# Designing a minibinder for a DUF1273 family protein

The binder covers a surface where a helix of the target runs beside an exposed β-strand edge, with nonpolar side chains between them and charged ones around the rim. The target is a DUF1273 family protein from Eubacteriales, and the sequence shown may be a single domain of it.

Target sequence: MTCCFTGHRHFLWGDDTESPHRKDLLAGLENAVDWALVEGVTHFICGNAVGVDTWAAEMVLQKKKAHPEIFLEIALPFAGHNADEPACQLVQRQADLVHVVGKSKYRKAAFSERNRYLVDHSDFLIAVYMESHPRSGTAKTMEYAKKQGLKLIEISV

Starting binder sequence: MYRLIIRAIAKGESYPVGGQNFFKLILRSDDPKDLAEKKVLKFLASKGITRDKWDISLDFKELN

The two are predicted to dock like this:
């Protein structure tokens, strides 16, 4: 079974490794990944954004050390997305697959195509969701996942 | 269909700090509630989270 992720790119505390908010989110991501593994997930698909996408990919790579059957795919909206971001570079080097899935030359459309790909190829969605952002790309991805009958694992922040 | 809100806090803790004394997970599920509870408690036990050392809360909220 396959699990994908959705979540916001930027948090005020996102770069502060000592922030209790960051620590709580990362603990929630670990618990969600552990639940997905118990449910039989062996394939994870992450986006390539800074923030939740990168933290999720790093968590999956950590779990892969004890579970070598885990397959990590990084889905890009277009070639060269975040090529200058060191954390994204590190994740991509360790991933089992780096897959450019967007086809549109328009960035907004390419990101939407990437988000649709995540849901269309997954049985589970781990969502880091802020209720204060009801029209976010995260909220739209969650609604699409609900319509497609995915099992949702939610981390509210 | 329901959201299952899973919370645990270690006994004697008043506020969770850094995730070690606090567990939270939210599941969207249509499993029978007794099956979902059994699966969750087994999962929590596998992480060392048991009712002898933790206050565990499972809250089922219908989605209609």
């Amino acid at each position: 079974m396959t699990c994908c992720f959705t979540g916001h790119r930027h948090f005020l505390w996102g770069d502060d490794t000592e922030s209790p908010h960051r620590k709580d989110l990362l603990a929630g991501l670990e618990n969600a990944v552990d639940w997905a593994l118990v449910e039989g997930v062996t394939h994870f698909i992450c986006g390539n954004a800074v923030g939740v996408d990168t933290w999720a990919a790093e968590m999956v790579l950590q779990k892969k050390k004890a579970h070598p059957e885990i397959f990590l795919e990084i889905a890009l909206p277009f070639a060269g997305h975040n090529a200058d971001e060191p954390a994204c570079q590190l994740v991509q080097r360790q991933a089992d697959l780096v897959h450019v899935v967007g086809k549109s030359k328009y960035r907004k459309a390419a990101f939407s195509e990437r988000n649709r790909y995540l849901v269309d190829h997954s049985d589970f969605l781990i969502a880091v969701y802020m209720e204060s952002h009801p029209r976010s790309g995260t909220a739209k991805t969650m609604e699409y996942a609900k319509k497609q009958g995915l099992k949702l694992i939610e981390i509210s922040v | 269909m329901y959201r299952l809100i899973i919370r645990a806090i270690a006994k004697g803790e008043s506020y969770p700090v850094g995730g070690q004394n606090f567990f939270k997970l939210i599941l969207r599920s249509d499993d029978p509630k007794d099956l979902a509870e059994k699966k969750v408690l087994k999962f929590l036990a596998s992480k060392g989270i048991t009712r002898d050392k933790w206050d565990i809360s499972l809250d089922f909220k219908e989605l209609n």

The 64-residue binder pairs its second strand with the target's strand at Leu152 and Glu154, and lays its first helix across target Trp35. Nothing here is measured in a lab: structures and effects alike are computer predictions. Each variant is made from, and compared with, the best design so far, called the reference.

## The second strand and the first helix

Problem 1. In the starting binder, Leu25 rests against target Asn31, Ala32, Trp35 and Ile153, and Leu27 shares the last two. What follows from Leu25→Val with Leu27→Lys?

Solution. The variant scores far below the reference and has no reliably predicted position on the target. Valine shortens one nonpolar side chain while lysine brings charge to the same patch, so either could be responsible.

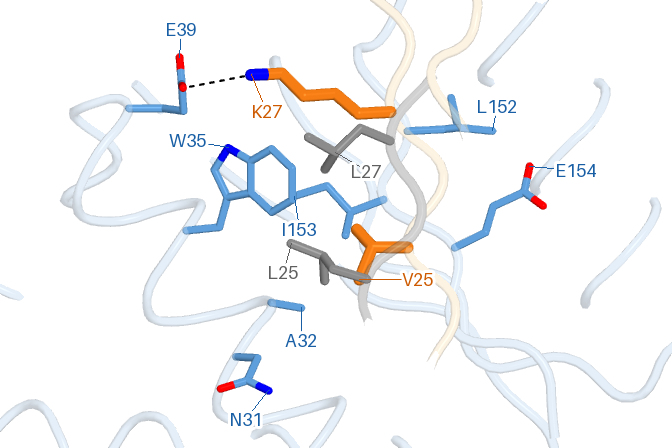
Leu25→Val and Leu27→Lys near target Ala32, Trp35 and Ile153, with old side chains in gray, new ones in orange and target residues in blue. These views use one predicted model apiece and draw its polar contacts as dashes; the text counts only contacts that most of the models share.

Problem 2. Binder Lys47 touches target Asn31, as Leu25 does, and forms a salt bridge with target Asp34. How does Leu25→Lys with Lys47→Glu fare?

Solution. The pair is expected to hurt greatly, and the binder's placement becomes uncertain. Lysine may bury a charge, and glutamate may repel target Asp34, but their effects cannot be separated.

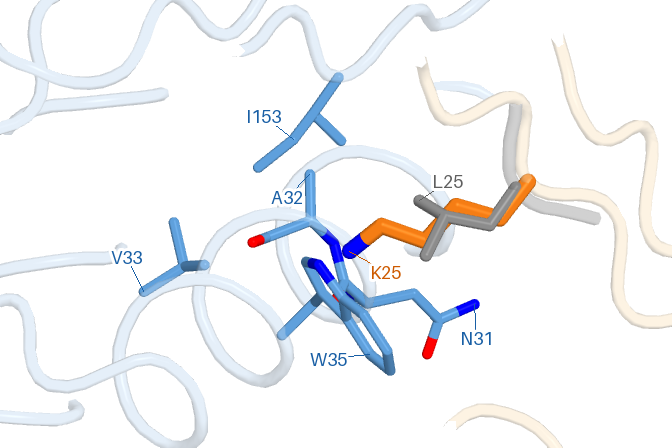
Leu25→Lys, laid onto the reference pose, near target Asn31, Ala32, Trp35 and Ile153.

Problem 3. Phe43, on the binder's helix, covers target Asp34, Trp35 and Val38, while binder Leu25 reaches the same tryptophan from the strand. What do Leu25→Met and Phe43→Ser do together?

Solution. They score far below the reference, with no dependable model of the complex. Methionine stays nonpolar, which makes the lost aromatic ring a tempting explanation, though neither change is tested alone.

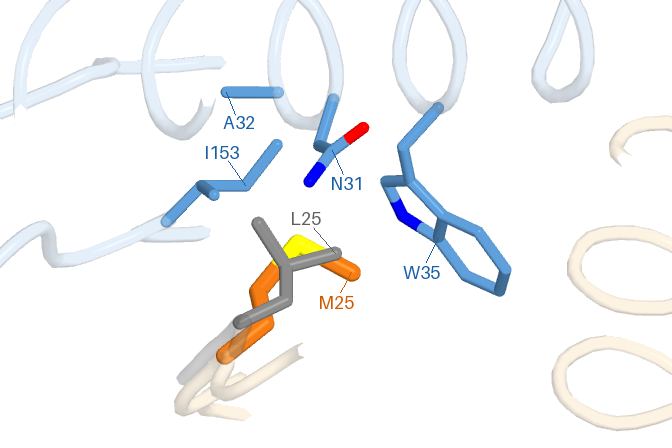
Leu25→Met beside target Asn31, Ala32, Trp35 and Ile153.

Problem 4. Binder Leu27 lies against target Trp35 and Ile153, and binder Lys47 pairs with target Asp34. What is the effect of Leu27→Ala with Lys47→Tyr?

Solution. This is expected to hurt severely, and no clear binding arrangement emerges. Alanine probably leaves a gap beside the tryptophan, and tyrosine lacks the charge for a salt bridge.

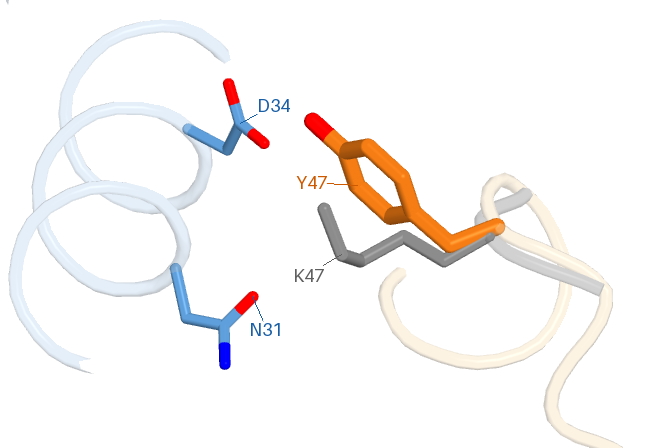
Lys47→Tyr, superimposed on the reference pose, with target Asn31 and Asp34.

Problem 5. Lys39, in the binder's helix, leans on target Trp35 and makes a salt bridge with target Glu39. How does Lys39→Arg compare?

Solution. It scores about level with the reference and is not kept. Arginine preserves the salt bridge but gives up the tryptophan contact, suggesting that either positive residue serves here.

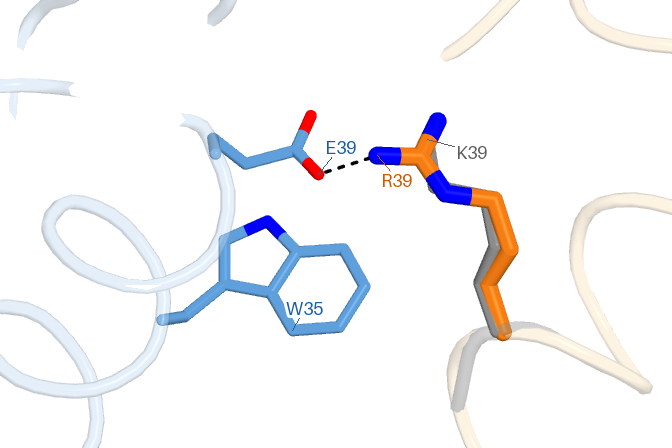
Lys39→Arg with target Trp35 and Glu39.

Problem 6. Phe23, on the binder's second strand, touches target Asn31. What happens when Phe23→Tyr accompanies Lys39→Leu, which replaces the partner of target Trp35 and Glu39?

Solution. The variant scores far below the reference and cannot be placed with confidence. Leucine cannot form the salt bridge, but this pair does not show whether that loss matters.

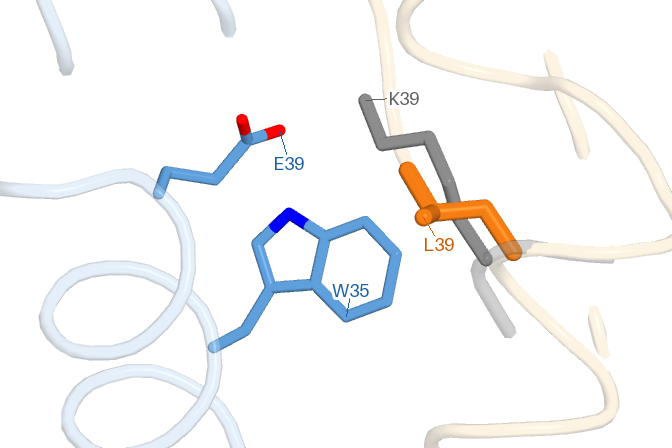
Lys39→Leu near target Trp35 and Glu39.

Problem 7. What does Phe23→Tyr do alone, adding a hydroxyl to the ring that meets target Asn31?

Solution. It is expected to hurt greatly. Tyrosine still touches target Asn31, so the contacts do not explain the drop. This change could by itself account for the previous result, leaving the effect of Lys39→Leu unknown.

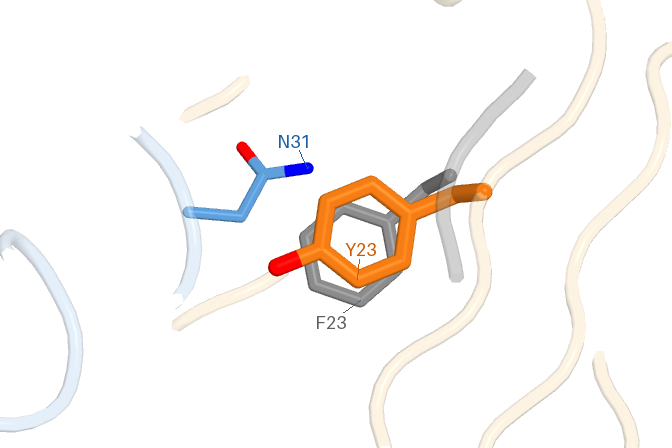
Phe23→Tyr beside target Asn31.

## Along the paired strands

Problem 8. Ser29 ends the binder's second strand and makes no consistent contact with the target. What comes of Ser29→Val?

Solution. The variant scores above the reference and takes its place, so Val29 is carried forward. Valine has no lasting target contact either, although binder Gln20 now meets target Ala27. The benefit may be indirect: β-branched valine favors strand geometry and could steady the segment that pairs with the target.

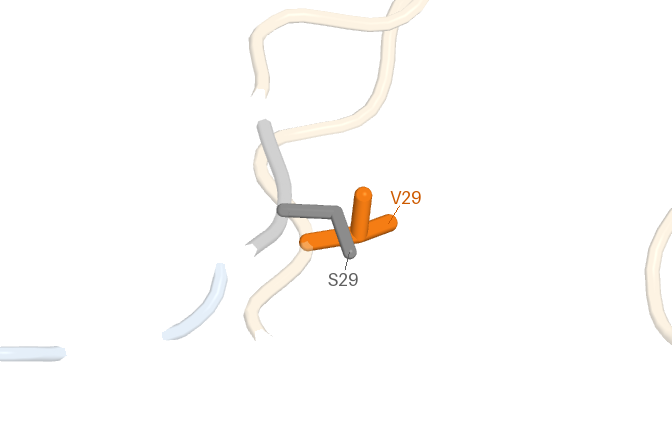
Ser29→Val, with no target residue near enough to be drawn.

Problem 9. In the new reference, binder Leu25 nestles against target Ala32 and Ile153. How does Leu25→Asp fare?

Solution. It scores far below the reference, and the predicted complex is unreliable. This single change isolates position 25. A short, charged side chain probably both loses nonpolar packing and pays a price for shedding water.

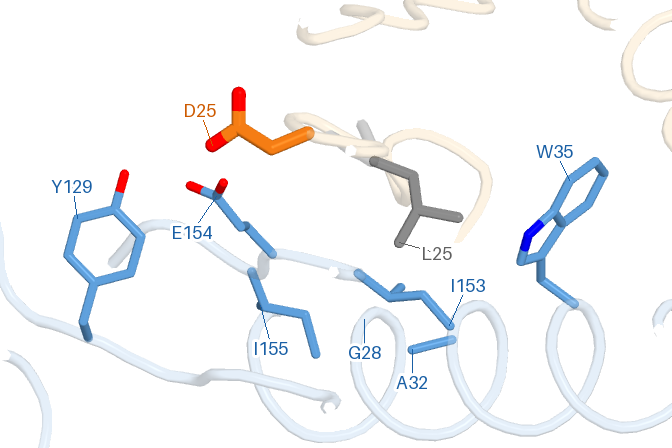
Leu25→Asp, laid onto the reference pose, near target Ala32, Trp35, Ile153 and Ile155.

Problem 10. Binder Ile26 lies against target Glu154, and their backbones share a hydrogen bond. Binder Lys39 pairs with target Glu39. What do Ile26→Lys and Lys39→Ile produce?

Solution. Together they are expected to hurt badly, leaving no trustworthy pose. Any attraction between the new lysine and target Glu154 seems outweighed, perhaps by losing a good strand-forming residue, the helix's salt bridge, or both.

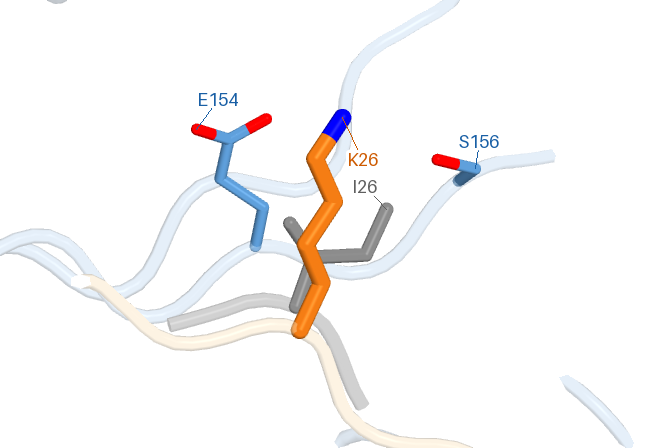
Ile26→Lys with target Glu154 and Ser156.

Problem 11. Leu27→Gln puts an amide where the binder's leucine meets target Trp35 and Ile153. What is the result?

Solution. The variant scores far below the reference, and its position on the target is unresolved. Glutamine is uncharged and roughly leucine's size, so the site probably needs nonpolar character as well as bulk.

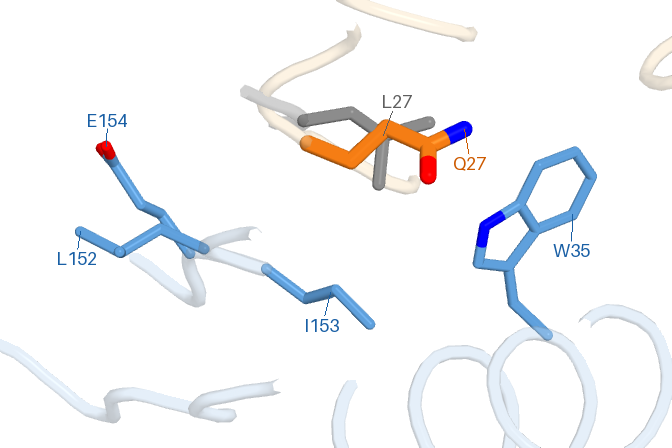
Leu27→Gln near target Trp35, Leu152, Ile153 and Glu154.

Problem 12. Binder Ile26 sits alongside target Glu154, and binder Phe43 spans target Asp34, Trp35 and Val38. How does Ile26→Glu with Phe43→Tyr compare?

Solution. The combination is expected to hurt greatly. Glu26 keeps the backbone hydrogen bond but puts negative charge beside target Glu154, which loses its salt bridge to binder Arg3. Tyr43 gains a hydrogen bond to the backbone of target Asn31 and loses touch with target Val38. Repulsion and altered ring packing may both contribute.

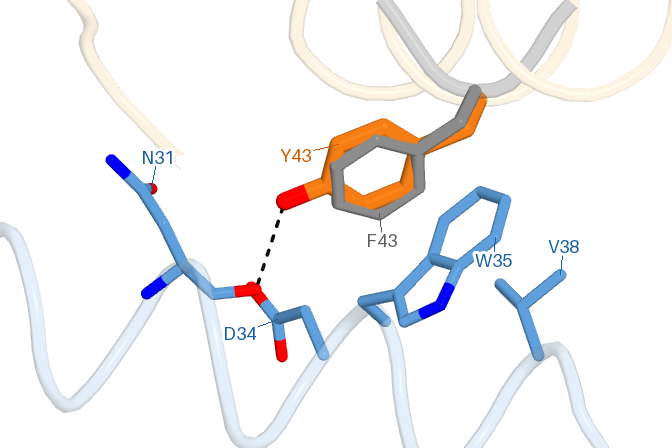
Phe43→Tyr with target Asn31, Asp34, Trp35 and Val38.

## The charged rim and the patch it surrounds

Problem 13. Arg3, on the binder's first strand, forms a salt bridge with target Glu154. Binder Arg28 touches target Leu152 and pairs with its backbone, close to the positive target Lys146. What follows from Arg3→Lys with Arg28→Gln?

Solution. The variant scores about the same as the reference, which stays. Gln28 removes the charge conflict and adds a hydrogen bond to the backbone of target Leu152, but Lys3 only grazes target Glu154. Elsewhere, binder Lys24, Asp30 and Lys47 gain contacts with target Ser156, Lys151 and Asn31, respectively. Gains and losses may cancel, or both changes may matter little.

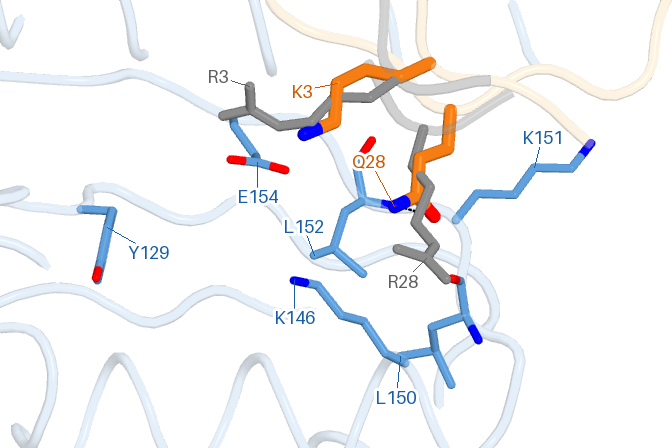
Arg28→Gln and Arg3→Lys near target Lys146, Lys151, Leu152 and Glu154.

Problem 14. What happens when Leu27→Asn replaces the binder leucine facing target Trp35 and Ile153 with an amide of similar shape?

Solution. It scores far below the reference. The binder shifts, and Asn27 meets target Lys151 and Leu152 instead. Some contacts appear elsewhere, but binder Arg3, Gln20 and Leu25 lose theirs with target Glu154, Ala27 and Ala32, respectively. As with glutamine, a polar group seems unable to anchor the strand on this patch.

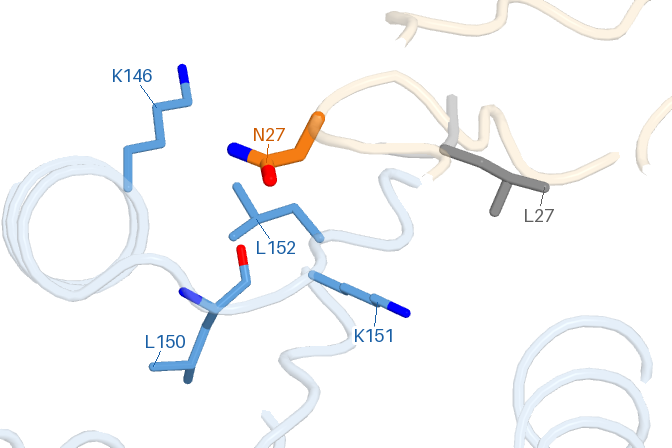
Leu27→Asn, with the reference binder laid onto the variant's pose, near target Lys146, Lys151 and Leu152.

Problem 15. Lys24 on the binder's strand just brushes target Ser156, while Val40 on its helix contacts target Trp35. What is the effect of Lys24→Glu with Val40→Phe?

Solution. The pair is expected to hurt severely. Glu24 makes only a faint contact with target Asn31, and Phe40 still meets the tryptophan. Binder Leu25 and Lys39 regain contacts with target Asn31 and Trp35, respectively, so lost packing is no clear explanation. The larger ring may crowd the interface, or glutamate may suit the acidic surroundings poorly.

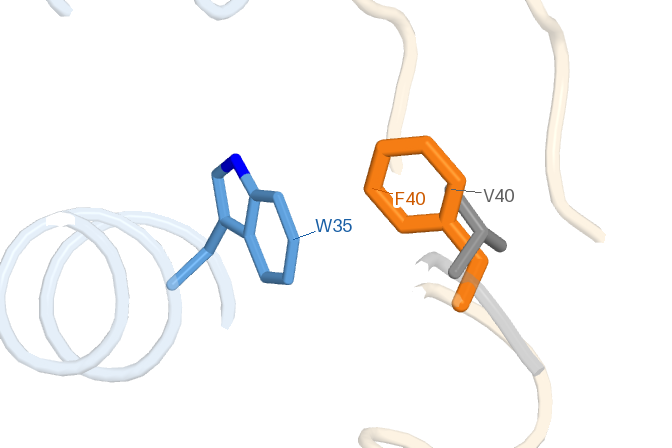
Val40→Phe beside target Trp35.

Problem 16. Binder Arg3 pairs with target Glu154, and binder Phe23 rests on target Asn31. How does Arg3→Trp with Phe23→His fare?

Solution. It scores far below the reference. Trp3 trades the salt bridge for packing against target Lys146 and Leu152, His23 hydrogen-bonds to target Asn31, and binder Arg28 bonds to the backbone of target Lys146. The result fits a dislike of more polar rings at position 23, as tyrosine suggests, but the lost salt bridge may also count.

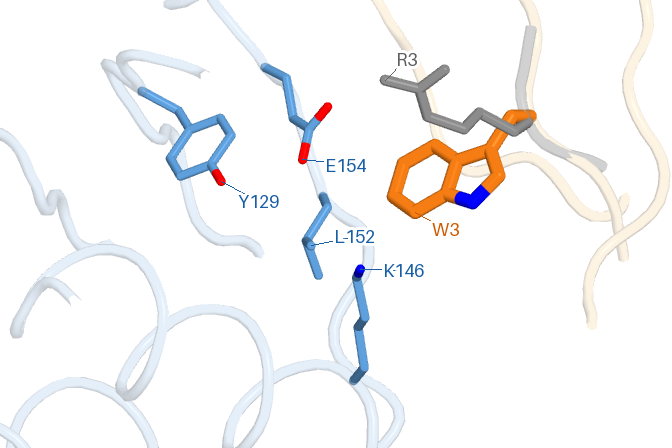
Arg3→Trp with target Tyr129, Lys146, Leu152 and Glu154.

Problem 17. Binder Ile26 meets target Glu154 through both packing and a backbone hydrogen bond. What does Ile26→Tyr do?

Solution. It is expected to hurt greatly. Tyrosine keeps both interactions and also reaches target Ser156, so the contacts give no reason for the loss. Isoleucine's β-branched shape may support the strand, a feature that tyrosine, lysine and glutamate all lack.

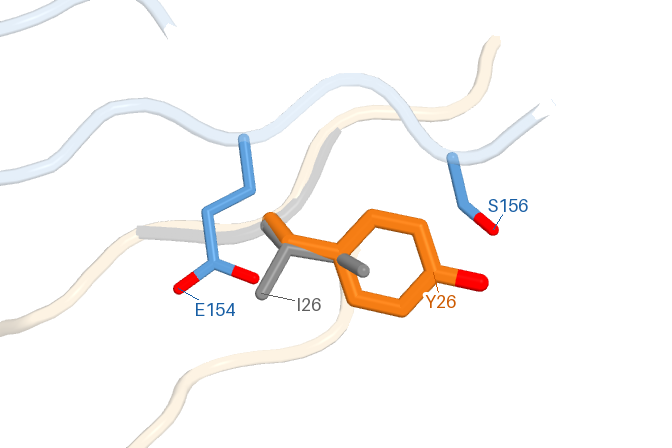
Ile26→Tyr near target Glu154 and Ser156.

Problem 18. Glu13, in a binder loop, has no regular target contact, while binder Arg28 lies on target Leu152 near target Lys146. What do Glu13→Thr and Arg28→Asn do together?

Solution. They are expected to help, and both enter the reference. Thr13 has no steady partner on the target. Asn28 keeps the backbone pairing, touches target Lys151 and Leu152, and adds a hydrogen bond to the latter's backbone. Binder Lys24 gains a salt bridge with target Glu131 and a hydrogen bond to target Ser156. The backbone of binder Gly18 bonds to target Asp24, while binder Gln20 leaves target Ala27.

Relief of repulsion from target Lys146 is plausible, yet glutamine offers that too, with no net gain alongside Arg3→Lys. The difference could lie in asparagine's shorter reach, the retained Arg3 or the new Thr13.

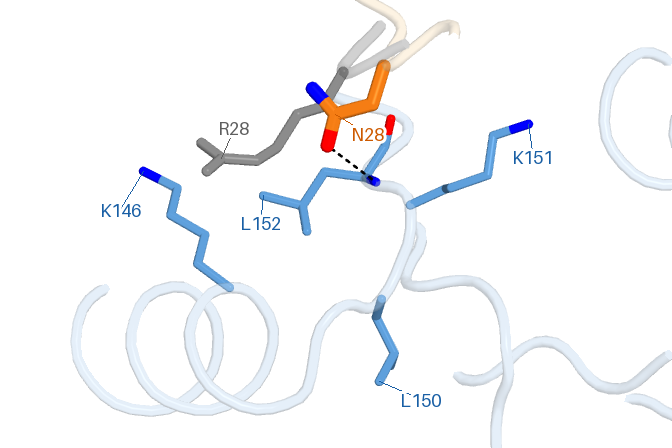
Arg28→Asn with target Lys146, Leu150, Lys151 and Leu152.

## The whole interface

The best design overall carries Glu13→Thr, Arg28→Asn and Ser29→Val, and it scores far above the start, with a confidently predicted interface.

Final binder sequence: MYRLIIRAIAKGTSYPVGGQNFFKLILNVDDPKDLAEKKVLKFLASKGITRDKWDISLDFKELN

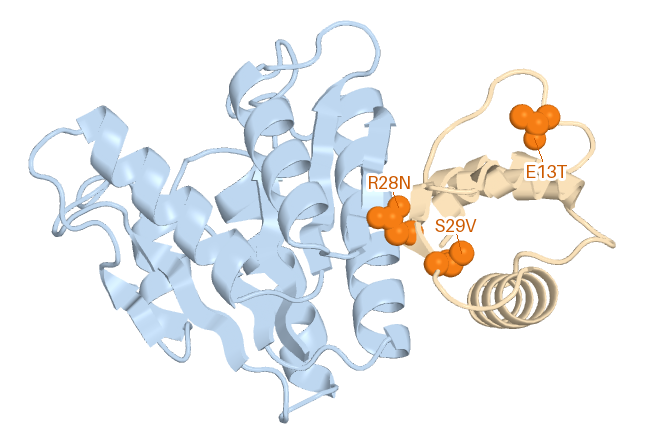
The final complex, with the target in pale blue, the binder in pale orange and side chains that differ from the start as orange spheres.

The predictions favor a binder strand that pairs with the backbone of target Leu152 and Glu154 and presents Leu25 and Leu27 to the nonpolar patch of target Ala32, Trp35 and Ile153. On that strand, they prefer Phe23 and Ile26 to tyrosine, and Val29 to serine. The binder's helix covers target Trp35 with nonpolar Val40 and Phe43, although these positions are changed only in pairs.

At the rim, the favored design sets positive binder residues against target acids: Arg3 with Glu154, Lys24 with Glu131, Lys39 with Glu39 and Lys47 with Asp34. Arginine serves about as well at binder position 39. Near target Lys146, a small neutral amide at binder position 28 appears suitable, though its contribution is not isolated.

The predictions argue most clearly against aspartate at binder position 25 and polar side chains at 27, and they suggest keeping both leucines. They also caution against larger or more polar rings at binder positions 23 and 26, even when the modelled contacts survive or grow.